The starting design was a 64-residue helical minibinder, modelled with its second and third helices against a bacterial DUF4242 domain-containing protein. Nothing here was measured: every structure and outcome is a computed prediction.

Target: MNTTHLLLASLLGVITSASALANSSPAPTAGHNLYVIERNIPAAGKLTPEQLRDISRTSCGVLKDLGPEIQWVQSYVTGDKIYCIYMAPNEEMIREHAKRGGFPADSVSKVANVISPKTAE

Starting binder: QSFEEALEEFIEEAEKLLEKASENLKNTYRFMVRIFRKDESEEALEFLREFKEVFLEALEEANQ

Here is the predicted structure of the unmutated complex.
Amino acid sequence: MNTTHLLLASLLGVITSASALANSSPAPTAGHNLYVIERNIPAAGKLTPEQLRDISRTSCGVLKDLGPEIQWVQSYVTGDKIYCIYMAPNEEMIREHAKRGGFPADSVSKVANVISPKTAE
Amino acid sequence: QSFEEALEEFIEEAEKLLEKASENLKNTYRFMVRIFRKDESEEALEFLREFKEVFLEALEEANQ
């Protein structure tokens, strides 16, 4: 159909409305949990674009080796920490990914609940 | 001071203190040394200097 309207949704459930992203929200699937990993990295906010690219490539390489049961959702780099959001069957796989990638994992927390403005409805 | 000299100085100083550090600090050390080898720009040199200051202080506290 039209490049303007059907593409967004119909081509693949492509980003309909701005909310195609809402359908991709990080929520646990059956047999998998969400985890928040905290990595203490002094001055992390000063990681350069090339360093961030290398970190990302290393993570993706390890994920490819580990298989589809672990998925990197997103990471947030703050002034002195990296908070990583992963979907995985257990903490052991999270720590195995960290071990293979050489990533610090100061804490690994299983997500008990995900809340948002929708939760207030 | 060149990036390589700054990195070697950091490594030399950190290694003297690393044995008594927690496993978390050792992991951060190993990770960051690898990351610093990936970018030798002036921006990365400034980052290395700031990281070194904070990280060596943490290592010294671990040796108390």

From helix 2, binder F31 sat in a hydrophobic patch formed by target I41, I55, F103 and P104, with binder I35 alongside. Helix 3 laid F47, F51 and V54 along the target loop from P42 to L47. Salt bridges joined binder K38 to target D54 and binder E50 to target K46. Each mutant was built from and compared with the reference, meaning the best design so far.

## Mutant 1: charged residues

K38→H + E43→Q + E50→Q sharply lowered predicted affinity. Binder H38 still touched target D54, and binder Q50 target K46, but both salt bridges were gone. Binder Q43 stayed against target T48. Lost charge pairing is a plausible cause.

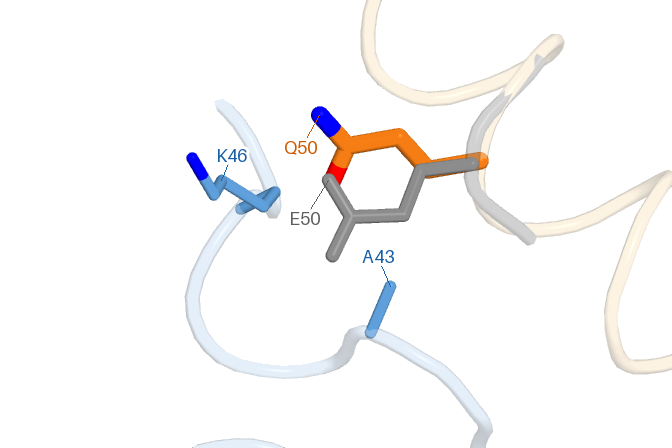
Binder E50→Q near target A43 and K46, with the old side chain gray, the new one orange and target residues blue. Throughout, dashed lines are the polar contacts of just the one model drawn; the discussion ignores those that don't recur across predictions.

## Mutant 2: positions 28 and 54

T28→D + V54→T was predicted to destabilize the complex greatly. Binder T54 stayed on target P42, but binder D28 lacked threonine's hydrogen bond to the target N40 backbone. Helix 2 also lost contacts around target I41, P104 and D106, suggesting that the new charge disturbed its seating.

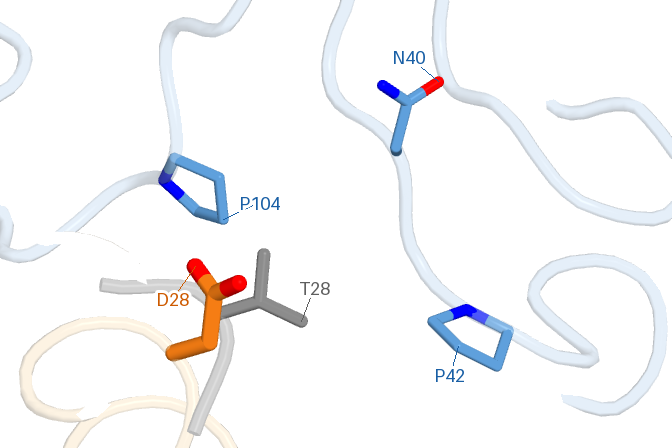
Binder T28→D near target N40, P42 and P104.

## Mutant 3: the loop and helix 3

With D39→M + E43→Q + F47→L, predicted affinity fell steeply. In the binder's loop, M39 lost the hydrogen bond to target T48, which binder Q43 only grazed. The smaller binder L47 no longer reached target L47 or Q51. Both polar and hydrophobic losses may have contributed.

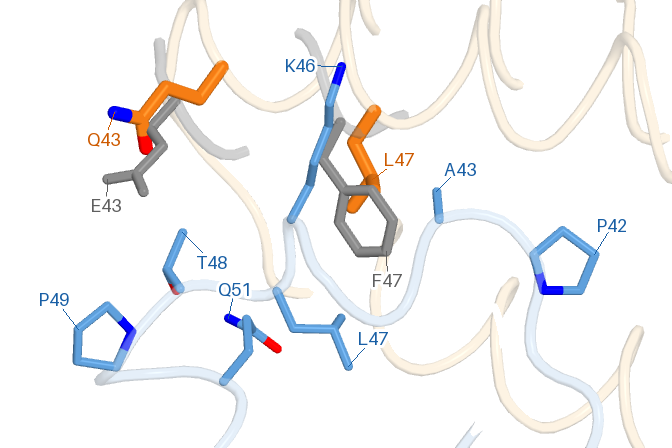
Binder F47→L and E43→Q near target A43, K46, L47, T48 and Q51.

## Mutant 4: tyrosine and glutamine

I35→Y + E43→Q was less likely to bind, by the model. Binder Y35 gained hydrogen bonds to target Q51 and T58 and leaned against target D54, whose salt bridge to binder K38 disappeared. Binder Q43 still met target T48. The bulky ring may have disrupted more than its new bonds repaid.

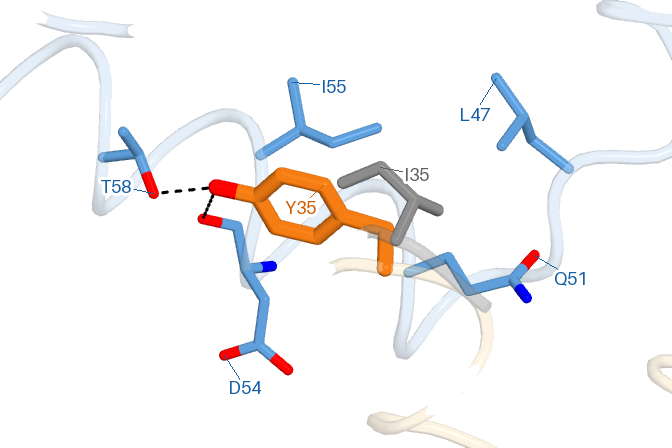
Binder I35→Y among target Q51, D54, I55 and T58.

## Mutant 5: alanine, methionine and asparagine

Predicted affinity was far lower for F31→A + I35→M + F47→N. The model could not place the binder reliably. Removing both rings probably left too little to cover the target's F103 patch and L47 loop.

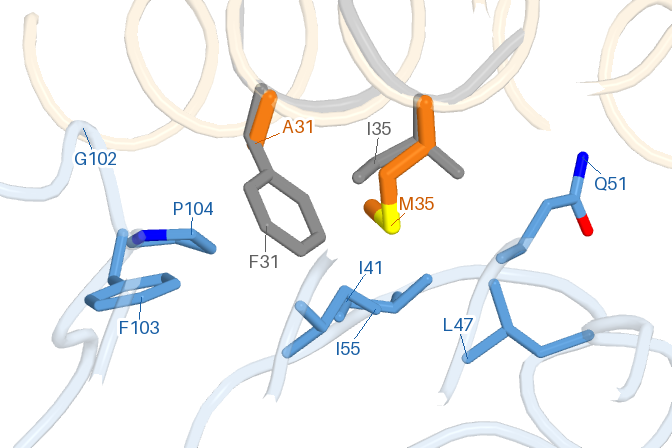
Binder I35→M and F31→A, overlaid on the reference pose, near target I41, I55, F103 and P104.

## Mutant 6: leucine and phenylalanine

N27→L + I35→F made binding much less likely, by the model. The original residues had touched target P104, Q51 and I55, but the mutant had no dependable placement. As with tyrosine, a ring at binder position 35 may have been too bulky.

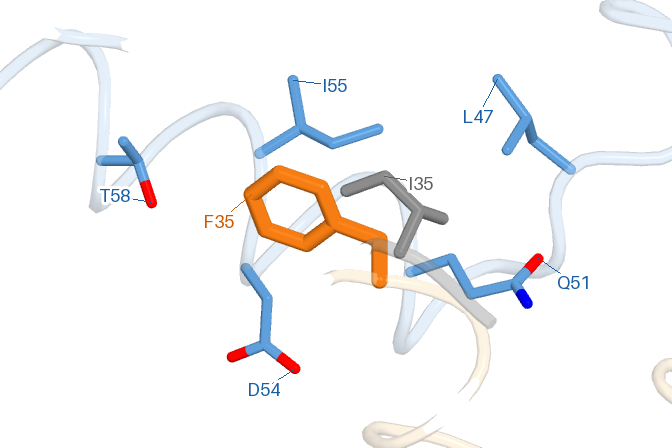
Binder I35→F near target Q51, D54, I55 and T58.

## Mutant 7: positions 32 and 55

M32→E + F55→I brought a large drop in predicted affinity, and the binding geometry became uncertain. Binder M32 had rested on target I41, while binder F55 only brushed target P42. A charge beside that nonpolar isoleucine could be costly, as could altered packing within the binder.

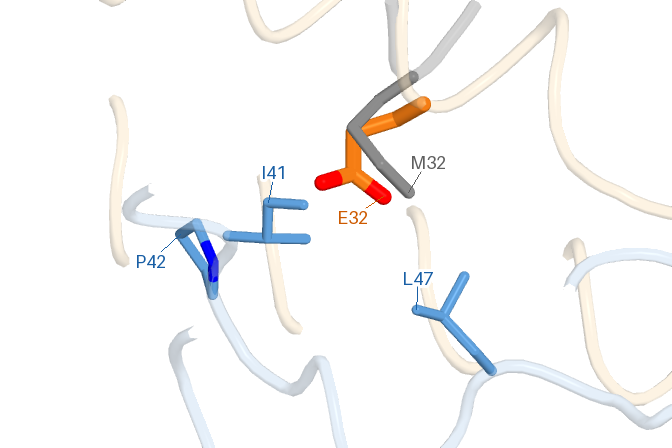
Binder M32→E, overlaid on the reference pose, near target I41, P42 and L47.

## Mutant 8: serine and aspartate

A44→S + E50→D was predicted to stabilize the complex, and this mutant became the reference. On helix 3, binder S44 formed a hydrogen bond to target Q51, which alanine had scarcely reached. The shorter binder D50 kept the salt bridge to target K46. The new bond may explain the gain, although binder T28 lost its bond to target N40.

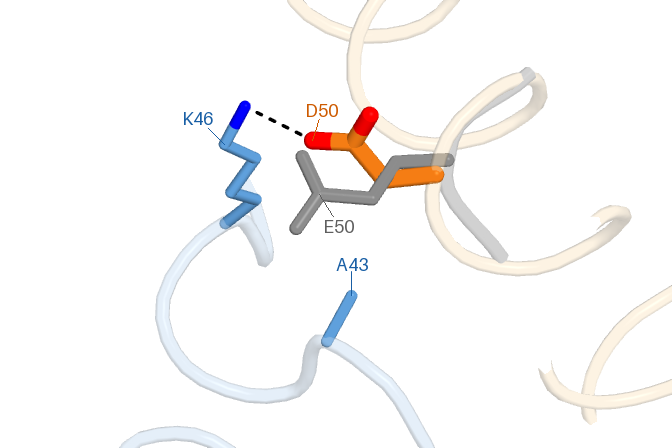
Binder E50→D beside target A43 and K46.

## Mutant 9: along helix 3

E46→I + F51→A left predicted affinity about the same and was not carried forward. Binder I46 only skimmed target K46. Binder A51 still touched target P42, now joined by binder M32, which left target I41, and by binder F55. These neighbours may have compensated for the missing ring, as may the restored bond from binder T28 to target N40.

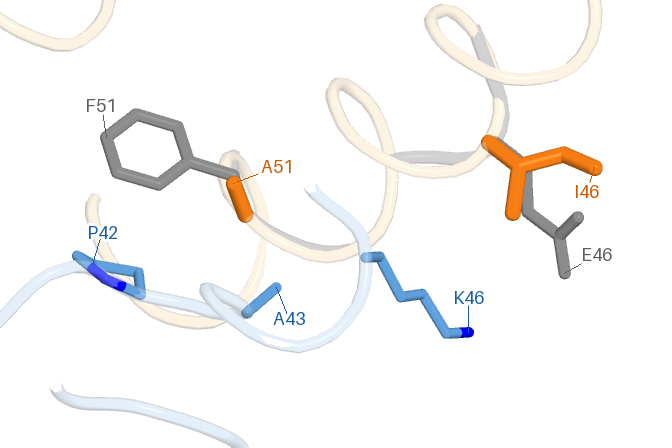
Binder F51→A and E46→I near target P42, A43 and K46.

## Mutant 10: one end of the interface

Predicted affinity rose with N24→D + N27→I + A58→L, and all three replacements joined the reference. Binder I27 offered target P104 a nonpolar partner, and binder L58 lightly touched target P42. Better hydrophobic matching is a reasonable guess, but no replacement was tested alone. Binder D24 sat near the like-charged target D106, which does not explain a gain.

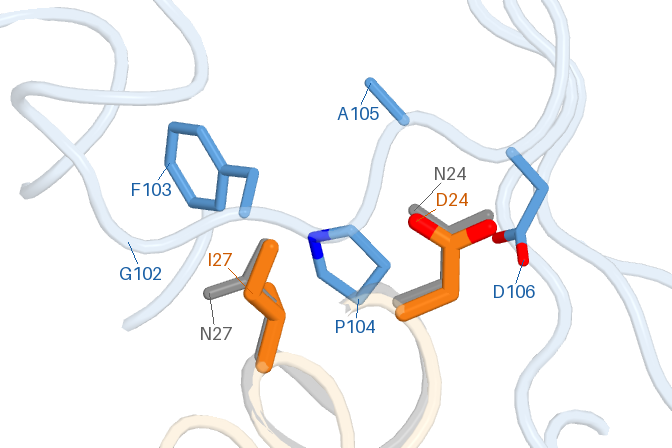
Binder N27→I and N24→D near target F103, P104 and D106.

## Mutant 11: glutamines and a histidine

F31→Q + I35→Q + F51→H was predicted to destabilize the complex severely. No reliable arrangement emerged. Polar side chains were presumably poor partners for target I55, F103 and P42, since burying them costs hydrogen bonds to water.

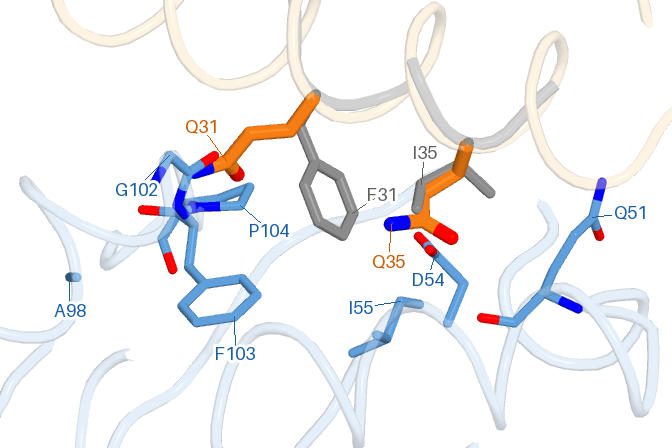
Binder F31→Q and I35→Q, overlaid on the reference pose, near target Q51, I55, F103 and P104.

## Mutant 12: rearranged charges

For D24→K + R34→N + D50→E, predicted affinity was lower. Binder K24 hydrogen-bonded to the target D106 backbone, and binder E50 kept the bridge to target K46. However, the short binder N34 lost arginine's bond to the target G101 backbone, which may have outweighed relieving the charge repulsion.

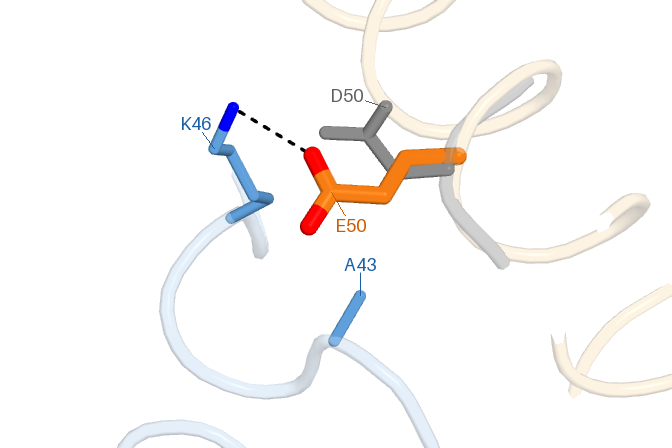
Binder D50→E beside target A43 and K46.

## Mutant 13: lysine and glutamate

R34→K + S44→E reduced predicted affinity. Binder K34 kept the positive charge but made no lasting target contact, suggesting that arginine's reach and shape mattered. The hydrogen bonds from binder S44 to target Q51 and binder D39 to target T48 also vanished, and gains elsewhere apparently fell short.

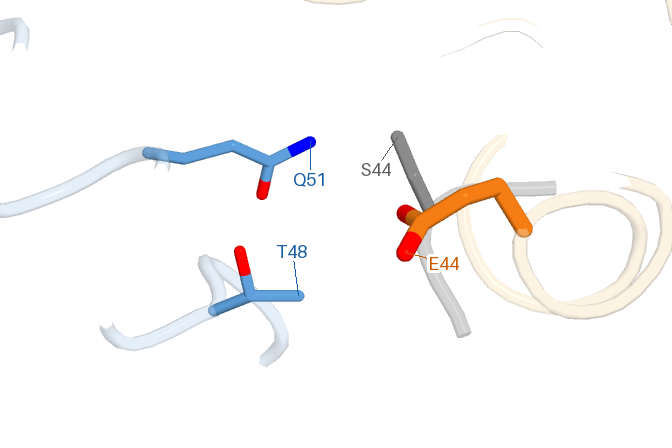
Binder S44→E near target T48 and Q51.

## Mutant 14: two phenylalanines

F31→M + F36→L was far less likely to bind, by the model. Binder M31 retained target I41, I55 and F103 but missed P104, while binder position 36 remained marginal to the interface. Binder K38, D39 and F47 also shed contacts. Flexible methionine may have seated the helix less well than a rigid ring.

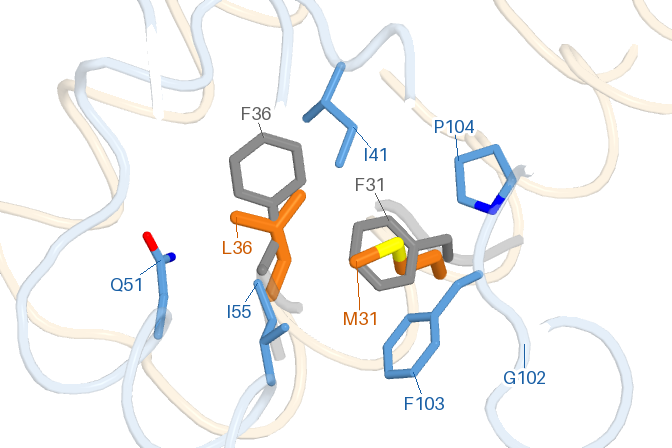
Binder F31→M and F36→L near target I41, Q51, I55, F103 and P104.

## Mutant 15: lysine and valine

Predicted affinity plunged with F31→K + S44→V, and the binder's placement was unresolved. Lysine would bring a charge into the target's hydrophobic patch, and valine has no hydroxyl for target Q51. Either could have contributed.

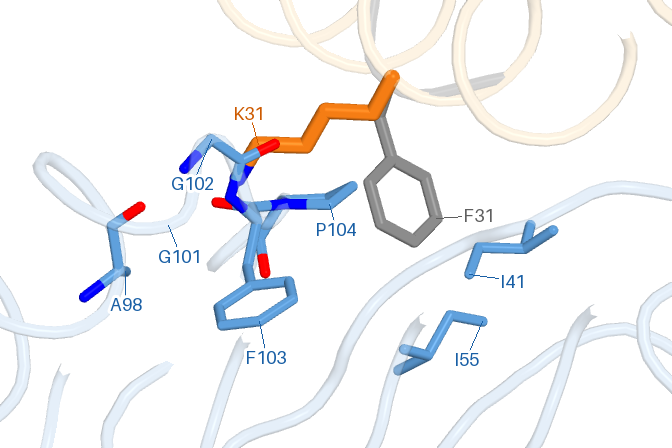
Binder F31→K, overlaid on the reference pose, among target I41, I55, F103 and P104.

## Mutant 16: across both helices

T28→S + R34→T + F51→D was predicted to destabilize the complex strongly, leaving no trustworthy geometry. Binder T34 was probably too short to reach target G101. Binder position 51 had tolerated alanine, so aspartate's charge beside target P42 seems a likelier problem than its size.

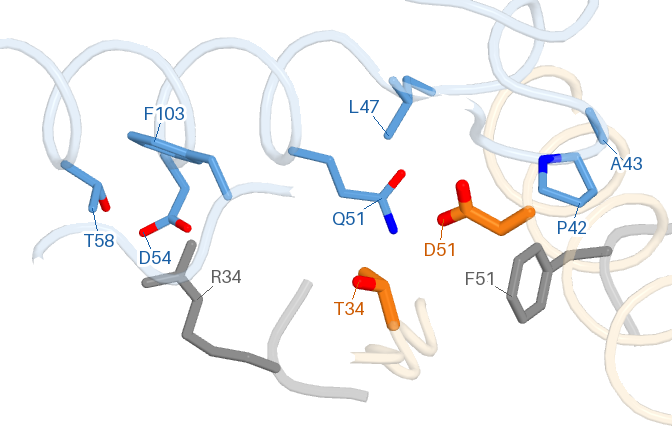
Binder R34→T and F51→D, overlaid on the reference pose, near target P42, D54, T58 and F103.

## Mutant 17: positions 27 and 31

With I27→K + F31→L, predicted affinity was much lower. Binder K27 lay against target F103 and P104, but binder L31 kept only target F103. Binder D24 gained contacts while binder K38 and D39 lost some, hinting that the helix shifted around an underfilled patch.

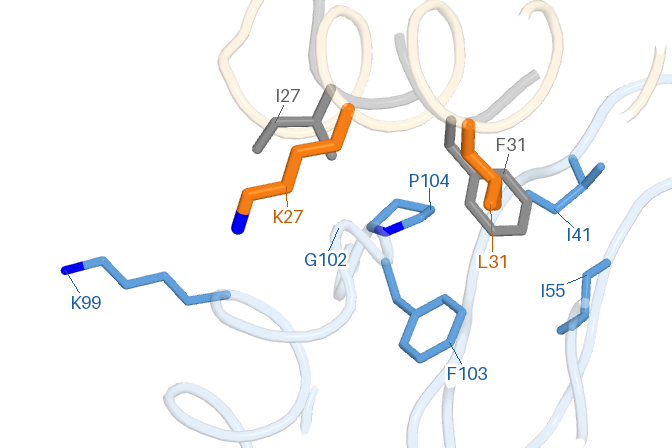
Binder F31→L and I27→K near target I41, I55, F103 and P104.

## The final design

The best design was mutant 10, carrying N24→D + N27→I + A44→S + E50→D + A58→L relative to the start. Its predicted affinity was higher than the starting design's, and its interface was modelled with confidence.

Final binder: QSFEEALEEFIEEAEKLLEKASEDLKITYRFMVRIFRKDESEESLEFLRDFKEVFLELLEEANQ

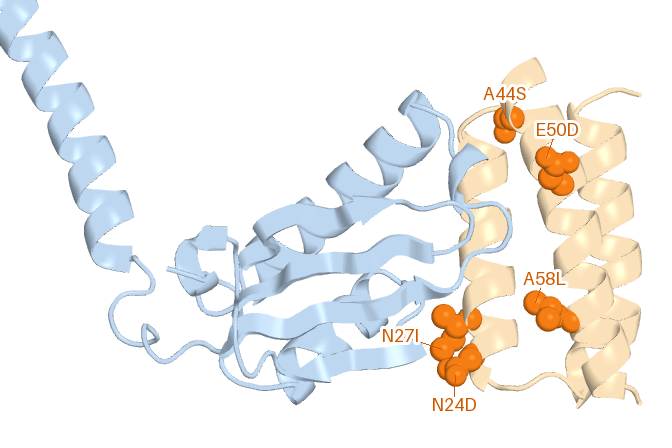
The final complex, with the target pale blue, the binder pale orange and side chains that differ from the start as orange spheres.

## What this target wants

Because replacements always came in groups, preferences at single positions are inferences. The predictions favor a hydrophobic centre on the binder: phenylalanine at 31 against target I41, I55, F103 and P104, methionine at 32, isoleucine at 35, and an aromatic ring at 47. Every mutant that replaced binder F31 fared far worse, even with methionine or leucine. Nonpolar residues at binder 27 and 51 appear to suit the target's prolines, with some freedom of size at 51.

Around that centre, the predictions favor specific polar partners: binder R34 for the target G101 backbone, binder K38 near target D54, binder D39 for target T48, binder S44 for target Q51, and an acid at binder 50 for target K46. They argue against aromatic bulk at binder 35, polar or charged side chains in the hydrophobic centre, and giving up the hydrogen bonds and charge pairs that surround it.